Changing a minibinder against a Lacticaseibacillus deaminase

The target is the reactive intermediate/imine deaminase from Lacticaseibacillus: MIKRLTSTNAPAPIGSYSAATQIGSVLFTSGQLPFIPESKDIPDGIIAQTKQVMANLNHILVDNGTSFDHVAKTTVYINDLKLLPTFDQVYRSYFHDGFPARTAVLVSELPAQTLLEVDMVAEVPED

The starting binder is: QMSEKEREMRRLLREAKERGVDVSEYEEFFDNAMEDARRRAAEAAEDDDEELEERIRQYMELFLEALLEEFLNYLERQ

This is the structural model for those sequences.
């Protein structure tokens, strides 16, 4: 059975999608853009935008009973491959015991001229 | 090339500290990234993996390029 999940602390969905879904013990986040939740402002630059995307993902994960420690896969959409190493250095700081599987791909355009979008697949541990 | 951008970043950090600008987040981020890259490069060198060593160097060049740009923008706002 598929659960449709929310996160009050992450940006609200503005289209036809859930913040996350869960089937069994596997949770899938929606793609997160670097919008600041309340203001919808976008921070300047790849460092701040990566931090904001990771904050938005963290809210979704934590609000739904999981954490970065349980992420199995990350997918990164980025509009300039030259920015990938700087993304990586910010991204890596959120993991303690190794890293999820990861795909990173160049896209021609992202909404609102953002630099990146990220989604995650995580396990939800039993209580 | 990479040593030039690294040298420039260290110079800018030093000068900003002399001005009393709070650089602690940028300095920590820079230092951690350089340590990570040097460790990975040393491991690649022990494995005699010249292709990986070059990829790490290119990774760091791009990292430093983006970091310098963002740090200079930060300094302008101080």
């Amino acid at each position: 059975m598929i659960k449709r999940l929310t996160s009050t602390n992450a940006p609200a969905p503005i289209g036809s999608y859930s913040a996350a879904t869960q089937i069994g013990s596997v949770l899938f986040t929606s793609g997160q853009l670097p919008f600041i939740p309340e203001s919808k402002d976008i921070p300047d630059g790849i460092i701040a935008q990566t931090k904001q995307v990771m904050a938005n993902l963290n809210h979704i994960l934590v609000d739904n009973g999981t954490s970065f420690d349980h992420v199995a896969k990350t997918t990164v959409y980025i509009n300039d491959l030259k920015l990938l190493p700087t993304f990586d250095q910010v991204y890596r700081s959120y993991f303690h015991d190794g890293f999820p599987a990861r795909t990173a791909v160049l896209v021609s355009e992202l909404p609102a001229q953002t630099l990146l979008e990220v989604d995650m697949v995580a396990e939800v541990p039993e209580d | 090339q990479m040593s030039e951008k690294e040298r420039e970043m260290r110079r800018l950090l030093r000068e900003a500290k002399e001005r009393g600008v709070d650089v602690s987040e940028y300095e920590e981020f820079f230092d951690n990234a350089m340590e990570d890259a040097r460790r990975r490069a040393a491991e690649a060198a022990e494995d005699d993996d010249e292709e990986l060593e070059e990829r790490i160097r290119q990774y760091m060049e791009l990292f430093l390029e983006a970091l310098l740009e963002e740090f200079l923008n930060y300094l302008e706002r101080q």

All structures and binding effects here are model predictions, and experiments might show something different.

Q: With the starting binder as the parent sequence, what does F63→L in its third helix do?

A: Predicted binding stays about the same. Leucine keeps phenylalanine's contacts with the target's P85, T86 and Q89, so the ring seems dispensable. A backbone hydrogen bond to T86 is lost, as are binder D36's salt bridge to target R92 and binder Y59's hydrogen bond to Q89. The parent sequence keeps F63.

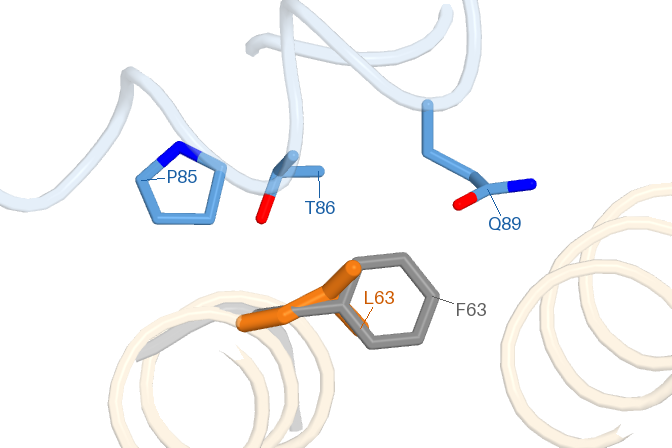
F63→L beside target P85, T86 and Q89, with the old side chain gray, the new one orange and target residues blue. In every panel, a dashed line is a polar contact in that particular model; only those that persist from model to model count as bonds in the text.

Q: One helical turn earlier, what about Y59→Q?

A: This change is predicted to impair binding. Tyrosine lies against the target's P85, D88 and Q89 and hydrogen-bonds to the latter two. Glutamine can form hydrogen bonds too, but may not reproduce that geometry. The mutant cannot be placed reliably on the target, and Y59 stays.

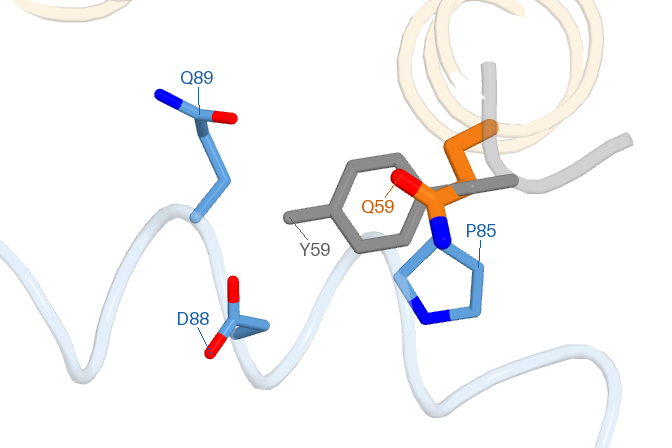
Y59→Q with target P85, D88 and Q89.

Q: How does the binder fare with F63→W?

A: Predicted binding is much weaker, and no trustworthy arrangement of the complex emerges. Since phenylalanine and leucine both fit against the target's P85, T86 and Q89, tryptophan's double ring is probably too bulky for that space.

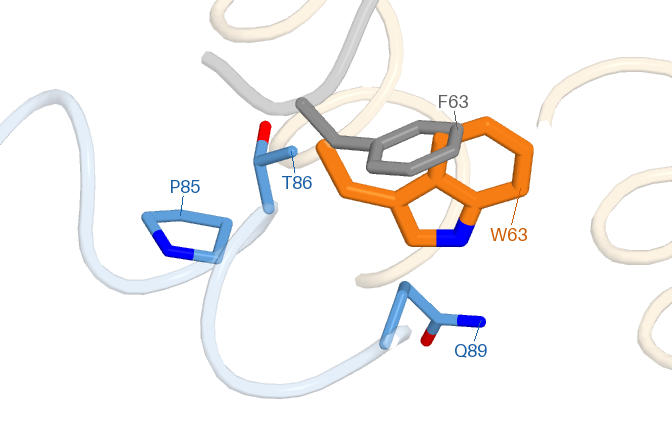
F63→W with target P85, T86 and Q89.

Q: What happens with Y59→A?

A: Predicted binding is essentially unchanged. Alanine gives up tyrosine's hydrogen bonds and only grazes target P85. Elsewhere, the binder's F29, L62 and F63 lose contact with target Q89, K82 and P85, respectively. Binder R40, however, now hydrogen-bonds to Q89 and touches target R92, while binder L67 reaches target I47. This rearrangement may offset the losses, but the mutant is not adopted.

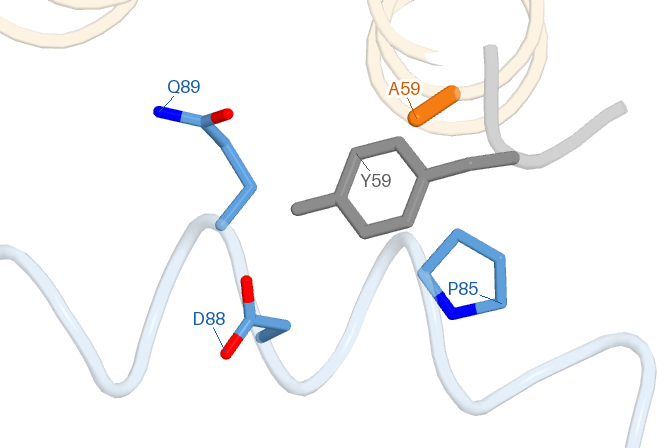
Y59→A with target P85, D88 and Q89.

Q: What follows from L62→V, also in the binder's third helix?

A: The change is predicted to impair binding severely. Leucine rests against the target's K82 and P85, whereas the mutant has no dependable binding position. Valine branches right beside the backbone, a shape that may suit this spot or the helix poorly.

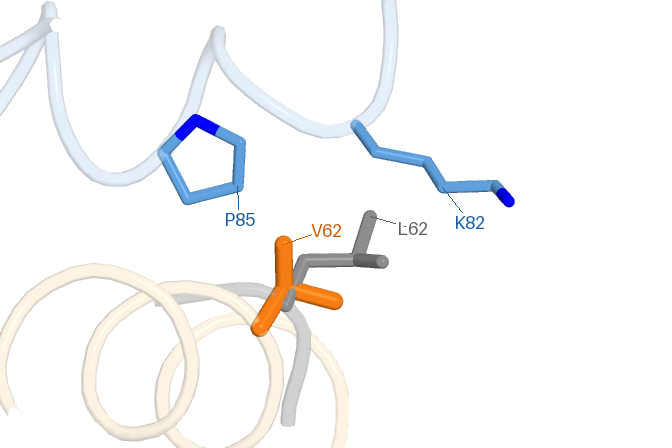
L62→V with target K82 and P85.

Q: And Y59→L?

A: Binding is predicted to be far weaker, with the binder's placement left uncertain. Leucine's side chain cannot make tyrosine's hydrogen bonds to target D88 and Q89. Neither can alanine's, which is tolerated, so perhaps leucine occupies the space without leaving room for a similar rearrangement.

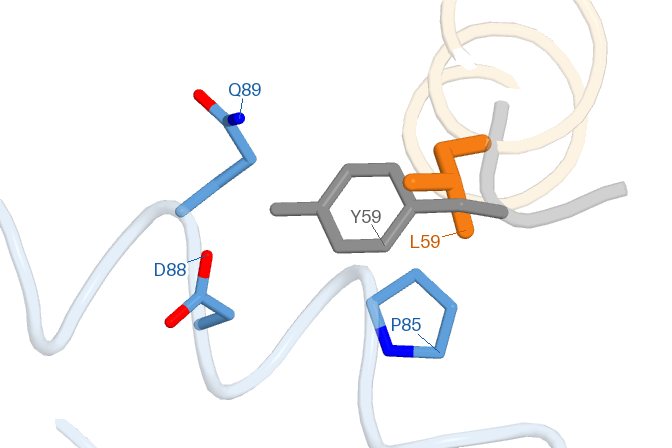
Y59→L with target P85, D88 and Q89.

Q: Turning to the binder's second helix, what is the effect of E25→M?

A: Predicted binding weakens, and the mutant's position on the target is unresolved. Glutamate only brushes the target's K51, so direct contact explains little. Its negative charge may still attract that lysine across a gap, which neutral methionine cannot do.

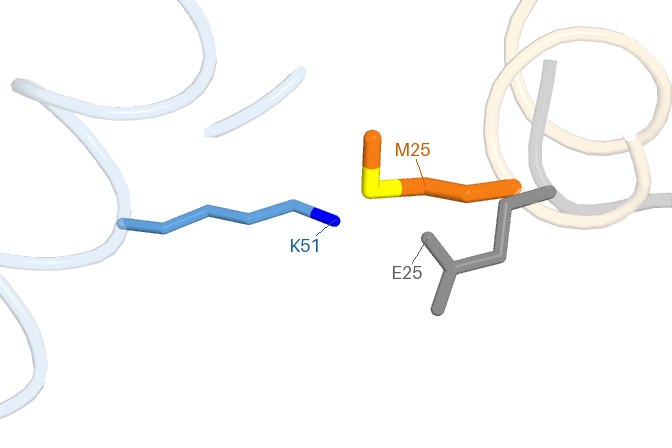
E25→M with target K51.

Q: Back in the third helix, what does E70→A do?

A: A large loss of binding is predicted. Glutamate sits against target G45 and I47 and hydrogen-bonds to the backbone of I46 and I47, where a loop leads into a helix. Backbone NH groups at the start of a helix are natural partners for a carboxylate. Alanine has nothing to offer them, which may be why no reliable complex is found.

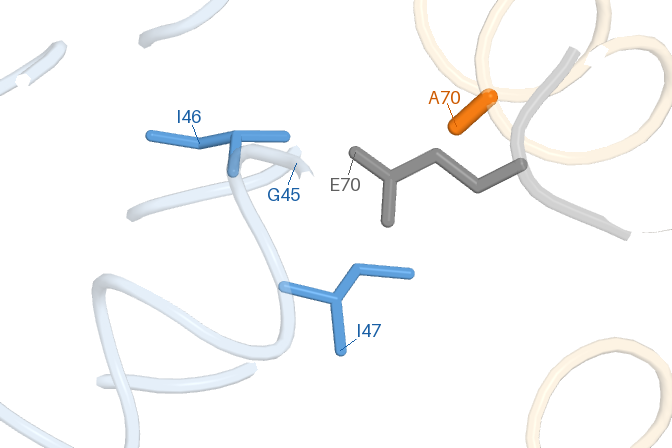
E70→A with target G45, I46 and I47.

Q: How does L62→F turn out?

A: Predicted binding falls sharply, and the binder cannot be positioned with confidence. Where leucine meets the target's K82 and P85, a broad, rigid ring may crowd the surface.

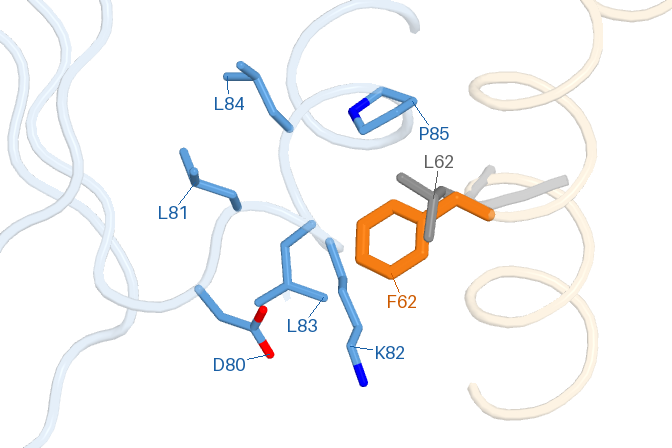
L62→F, overlaid on the parent sequence's pose, with target D80 through P85.

Q: Near the binder's C-terminus, what comes of R77→M?

A: It makes little difference to predicted binding. Arginine forms a salt bridge with D44 in a target loop, while methionine makes no lasting contact. That bridge seems to contribute little, perhaps because water competes for both charges. The parent sequence retains R77.

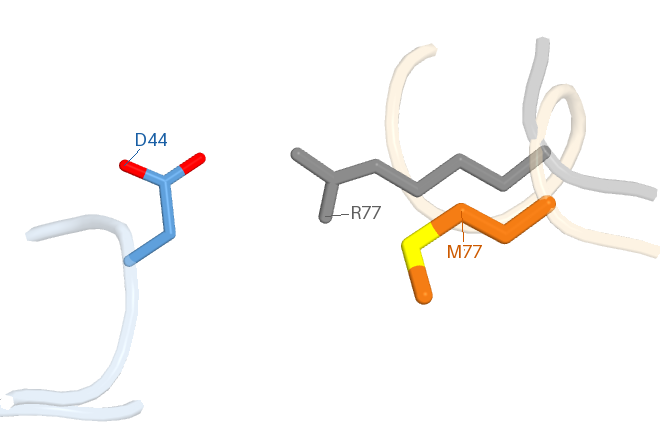
R77→M with target D44.

Q: What is the result of L62→I?

A: Predicted binding is much weaker, with no convincing placement to replace leucine's fit against target K82 and P85. Isoleucine has the same size and much the same hydrophobicity as leucine, but branches beside the backbone like valine. Shape therefore looks like the problem.

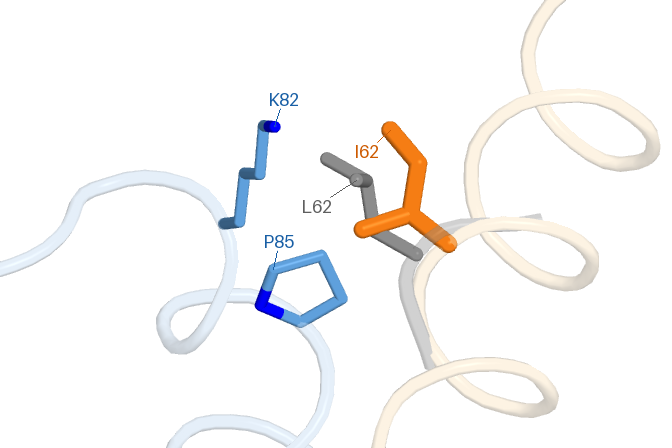
L62→I with target K82 and P85.

Q: In the second helix, how does F29→L fare?

A: The change is predicted to improve binding. Phenylalanine touches the target's I47, T86, Q89 and V90, and leucine keeps these contacts except for T86. A smaller, more flexible hydrophobic side chain may settle more comfortably against I47 and V90, although the contacts alone do not show why. This mutant becomes the parent sequence.

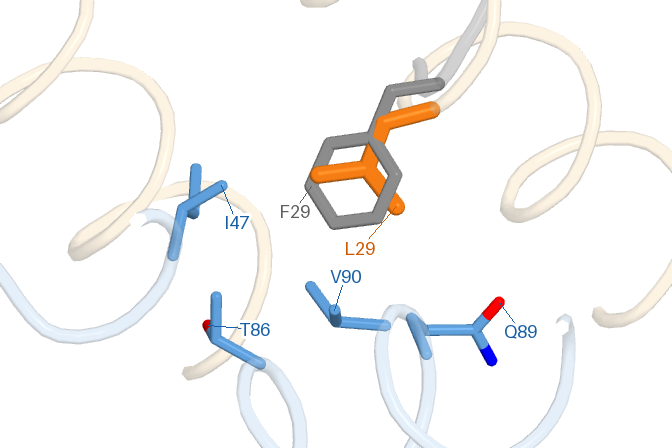
F29→L with target I47, T86, Q89 and V90.

Q: On this parent sequence, what does Y59→M do?

A: Predicted binding is weaker. Methionine still touches target P85, but loses tyrosine's contact with D88 and its hydrogen bonds to D88 and Q89. The binder's D36 also loses its hydrogen bond to Q89, and its F63 loses contact with P85. Unlike the alanine mutant, this one gains nothing in exchange, which may explain the difference. Y59 stays.

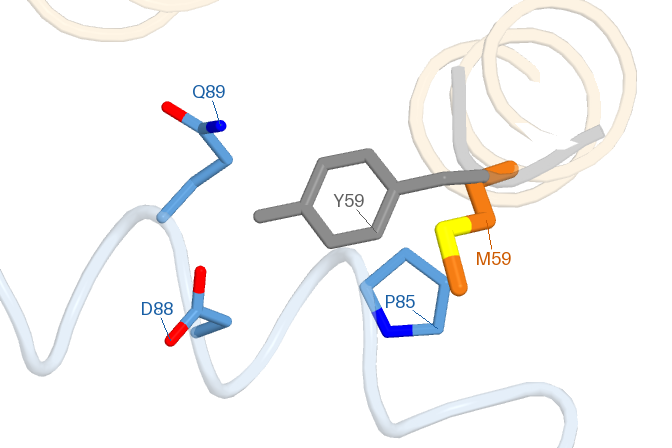
Y59→M with target P85, D88 and Q89.

Q: What about L62→D?

A: Predicted binding is stronger. Aspartate touches target K82 and P85, just as leucine does. It shares leucine's branching pattern, which valine and isoleucine lack, and is much smaller than phenylalanine. Its negative charge may also suit the nearby lysine, though no salt bridge appears. The parent sequence now carries F29→L + L62→D.

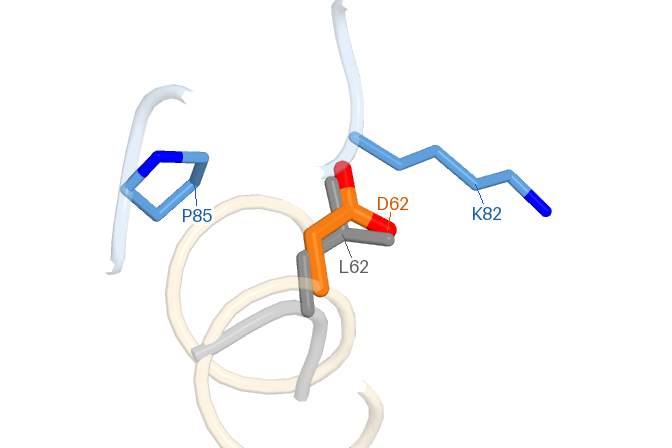
L62→D with target K82 and P85.

Q: A turn further along that helix, what happens with E65→Q?

A: Predicted binding holds about level. Neither glutamate nor glutamine makes persistent contact with the target here, which fits the small effect of removing the charge. E65 is kept.

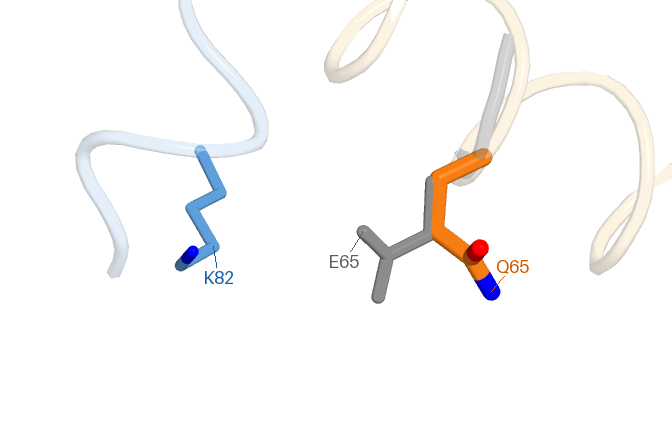
E65→Q with target K82.

Q: What does Y26→N do in the binder's second helix?

A: It is predicted to impair binding. Tyrosine lies against the target's I47, and asparagine has no regular contact with the target. The short, polar side chain probably leaves part of that hydrophobic isoleucine uncovered, so the parent sequence keeps Y26.

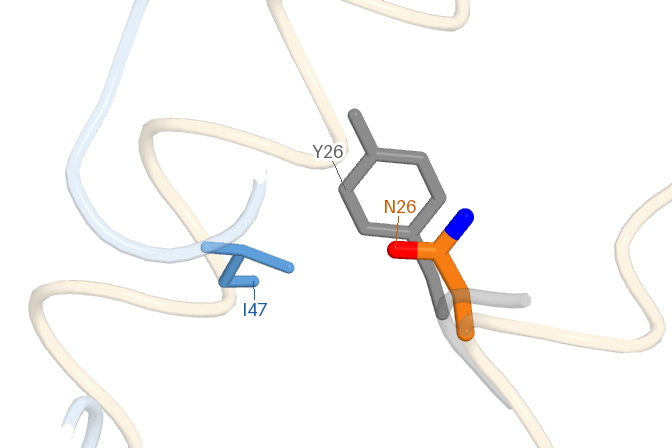
Y26→N with target I47.

Q: Further along the same helix, how does A33→Q turn out?

A: Predicted binding drops steeply. Glutamine touches target Q89 as alanine does, but other contacts suffer. Binder Y59 loses its contact with target D88 and its hydrogen bond to Q89, and binder E70 loses its hydrogen bond to the backbone of target I47. The longer side chain may act as a wedge between the proteins. A33 stays.

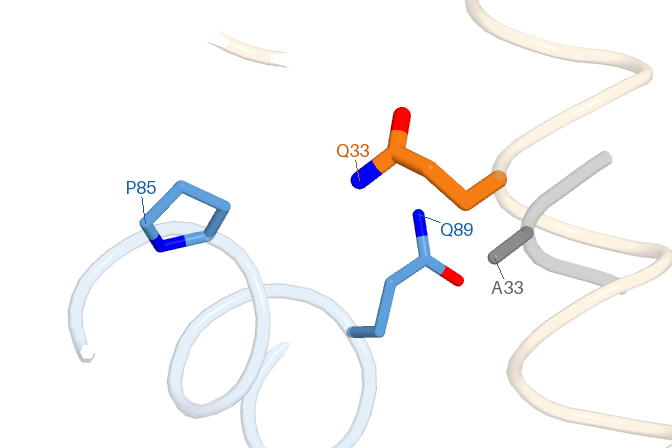
A33→Q with target P85 and Q89.

Q: In the third helix, what is the effect of A66→V?

A: This change is predicted to improve binding. Alanine only skims the target's L83 and T86, while valine nestles against both, apparently filling spare room. Binder E25 also gains contact with target K51, and binder E65 forms a salt bridge with target K82. The parent sequence becomes F29→L + L62→D + A66→V.

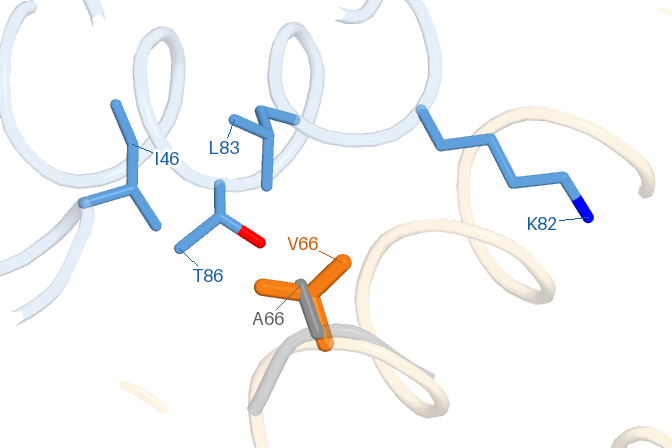
A66→V with target I46, K82, L83 and T86.

Q: What happens with E70→M?

A: Predicted binding is far weaker. Methionine keeps glutamate's contacts with target G45, I46 and I47, but not its hydrogen bonds to the I46 and I47 backbone. The binder's E25 and Y26 also lose touch with target K51 and I47, respectively. Taken with the alanine mutant, this suggests that the hydrogen bonds matter more than filling the space. E70 stays.

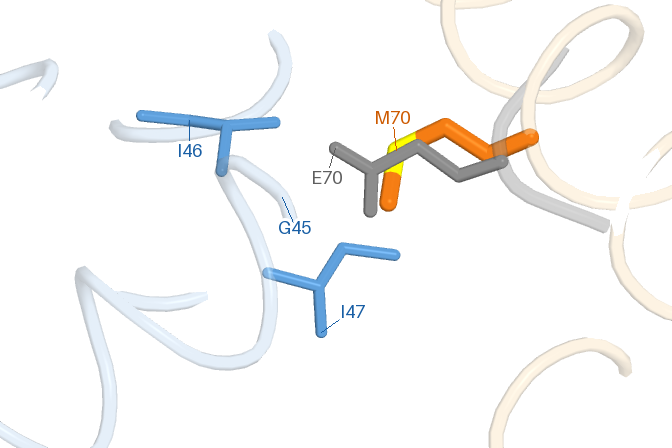
E70→M with target G45, I46 and I47.

The best design overall carries F29→L + L62→D + A66→V. It has a confidently modelled interface and much stronger predicted binding than the starting binder. Its sequence is: QMSEKEREMRRLLREAKERGVDVSEYEELFDNAMEDARRRAAEAAEDDDEELEERIRQYMEDFLEVLLEEFLNYLERQ

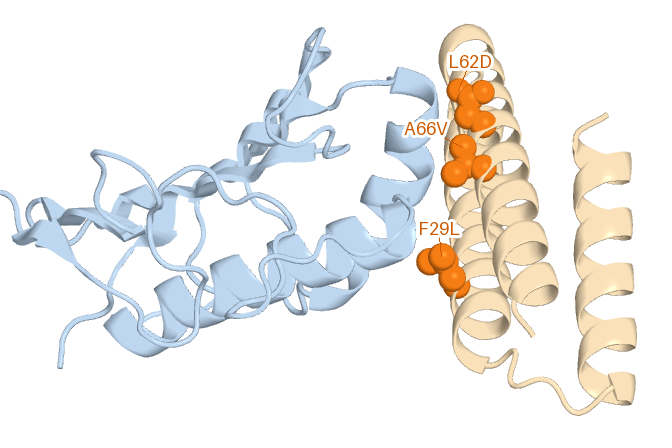
The final complex, with the target pale blue, the binder pale orange and side chains that differ from the start as orange spheres.

What, then, does this target want from a binder? Around the target's I46 and I47, the predictions favor a glutamate at binder position 70 to hydrogen-bond with the backbone, a tyrosine at 26 to cover I47, and a leucine at 29 against I47 and V90.

Along the target helix from K82 to R92, they favor carefully sized side chains on the binder: alanine at 33, phenylalanine or leucine at 63, and valine at 66. Tyrosine at 59 supplies hydrogen bonds to target D88 and Q89, and only alanine matches it among the replacements tried. Aspartate is preferred at 62, beside target P85.

Charged pairs seem to differ in value. Binder E25 near target K51 appears worth keeping, whereas R77's salt bridge to target D44 looks optional. In the final design, binder D36 and E65 also pair with target R92 and K82, but no mutant isolates the worth of those bridges.

The predictions argue against extra bulk at binder positions 33 and 63, against valine, isoleucine or phenylalanine at 62, and against glutamine, leucine or methionine at 59. They also disfavor giving up the ring at 26 for asparagine, or the carboxylate at 70 for a nonpolar side chain.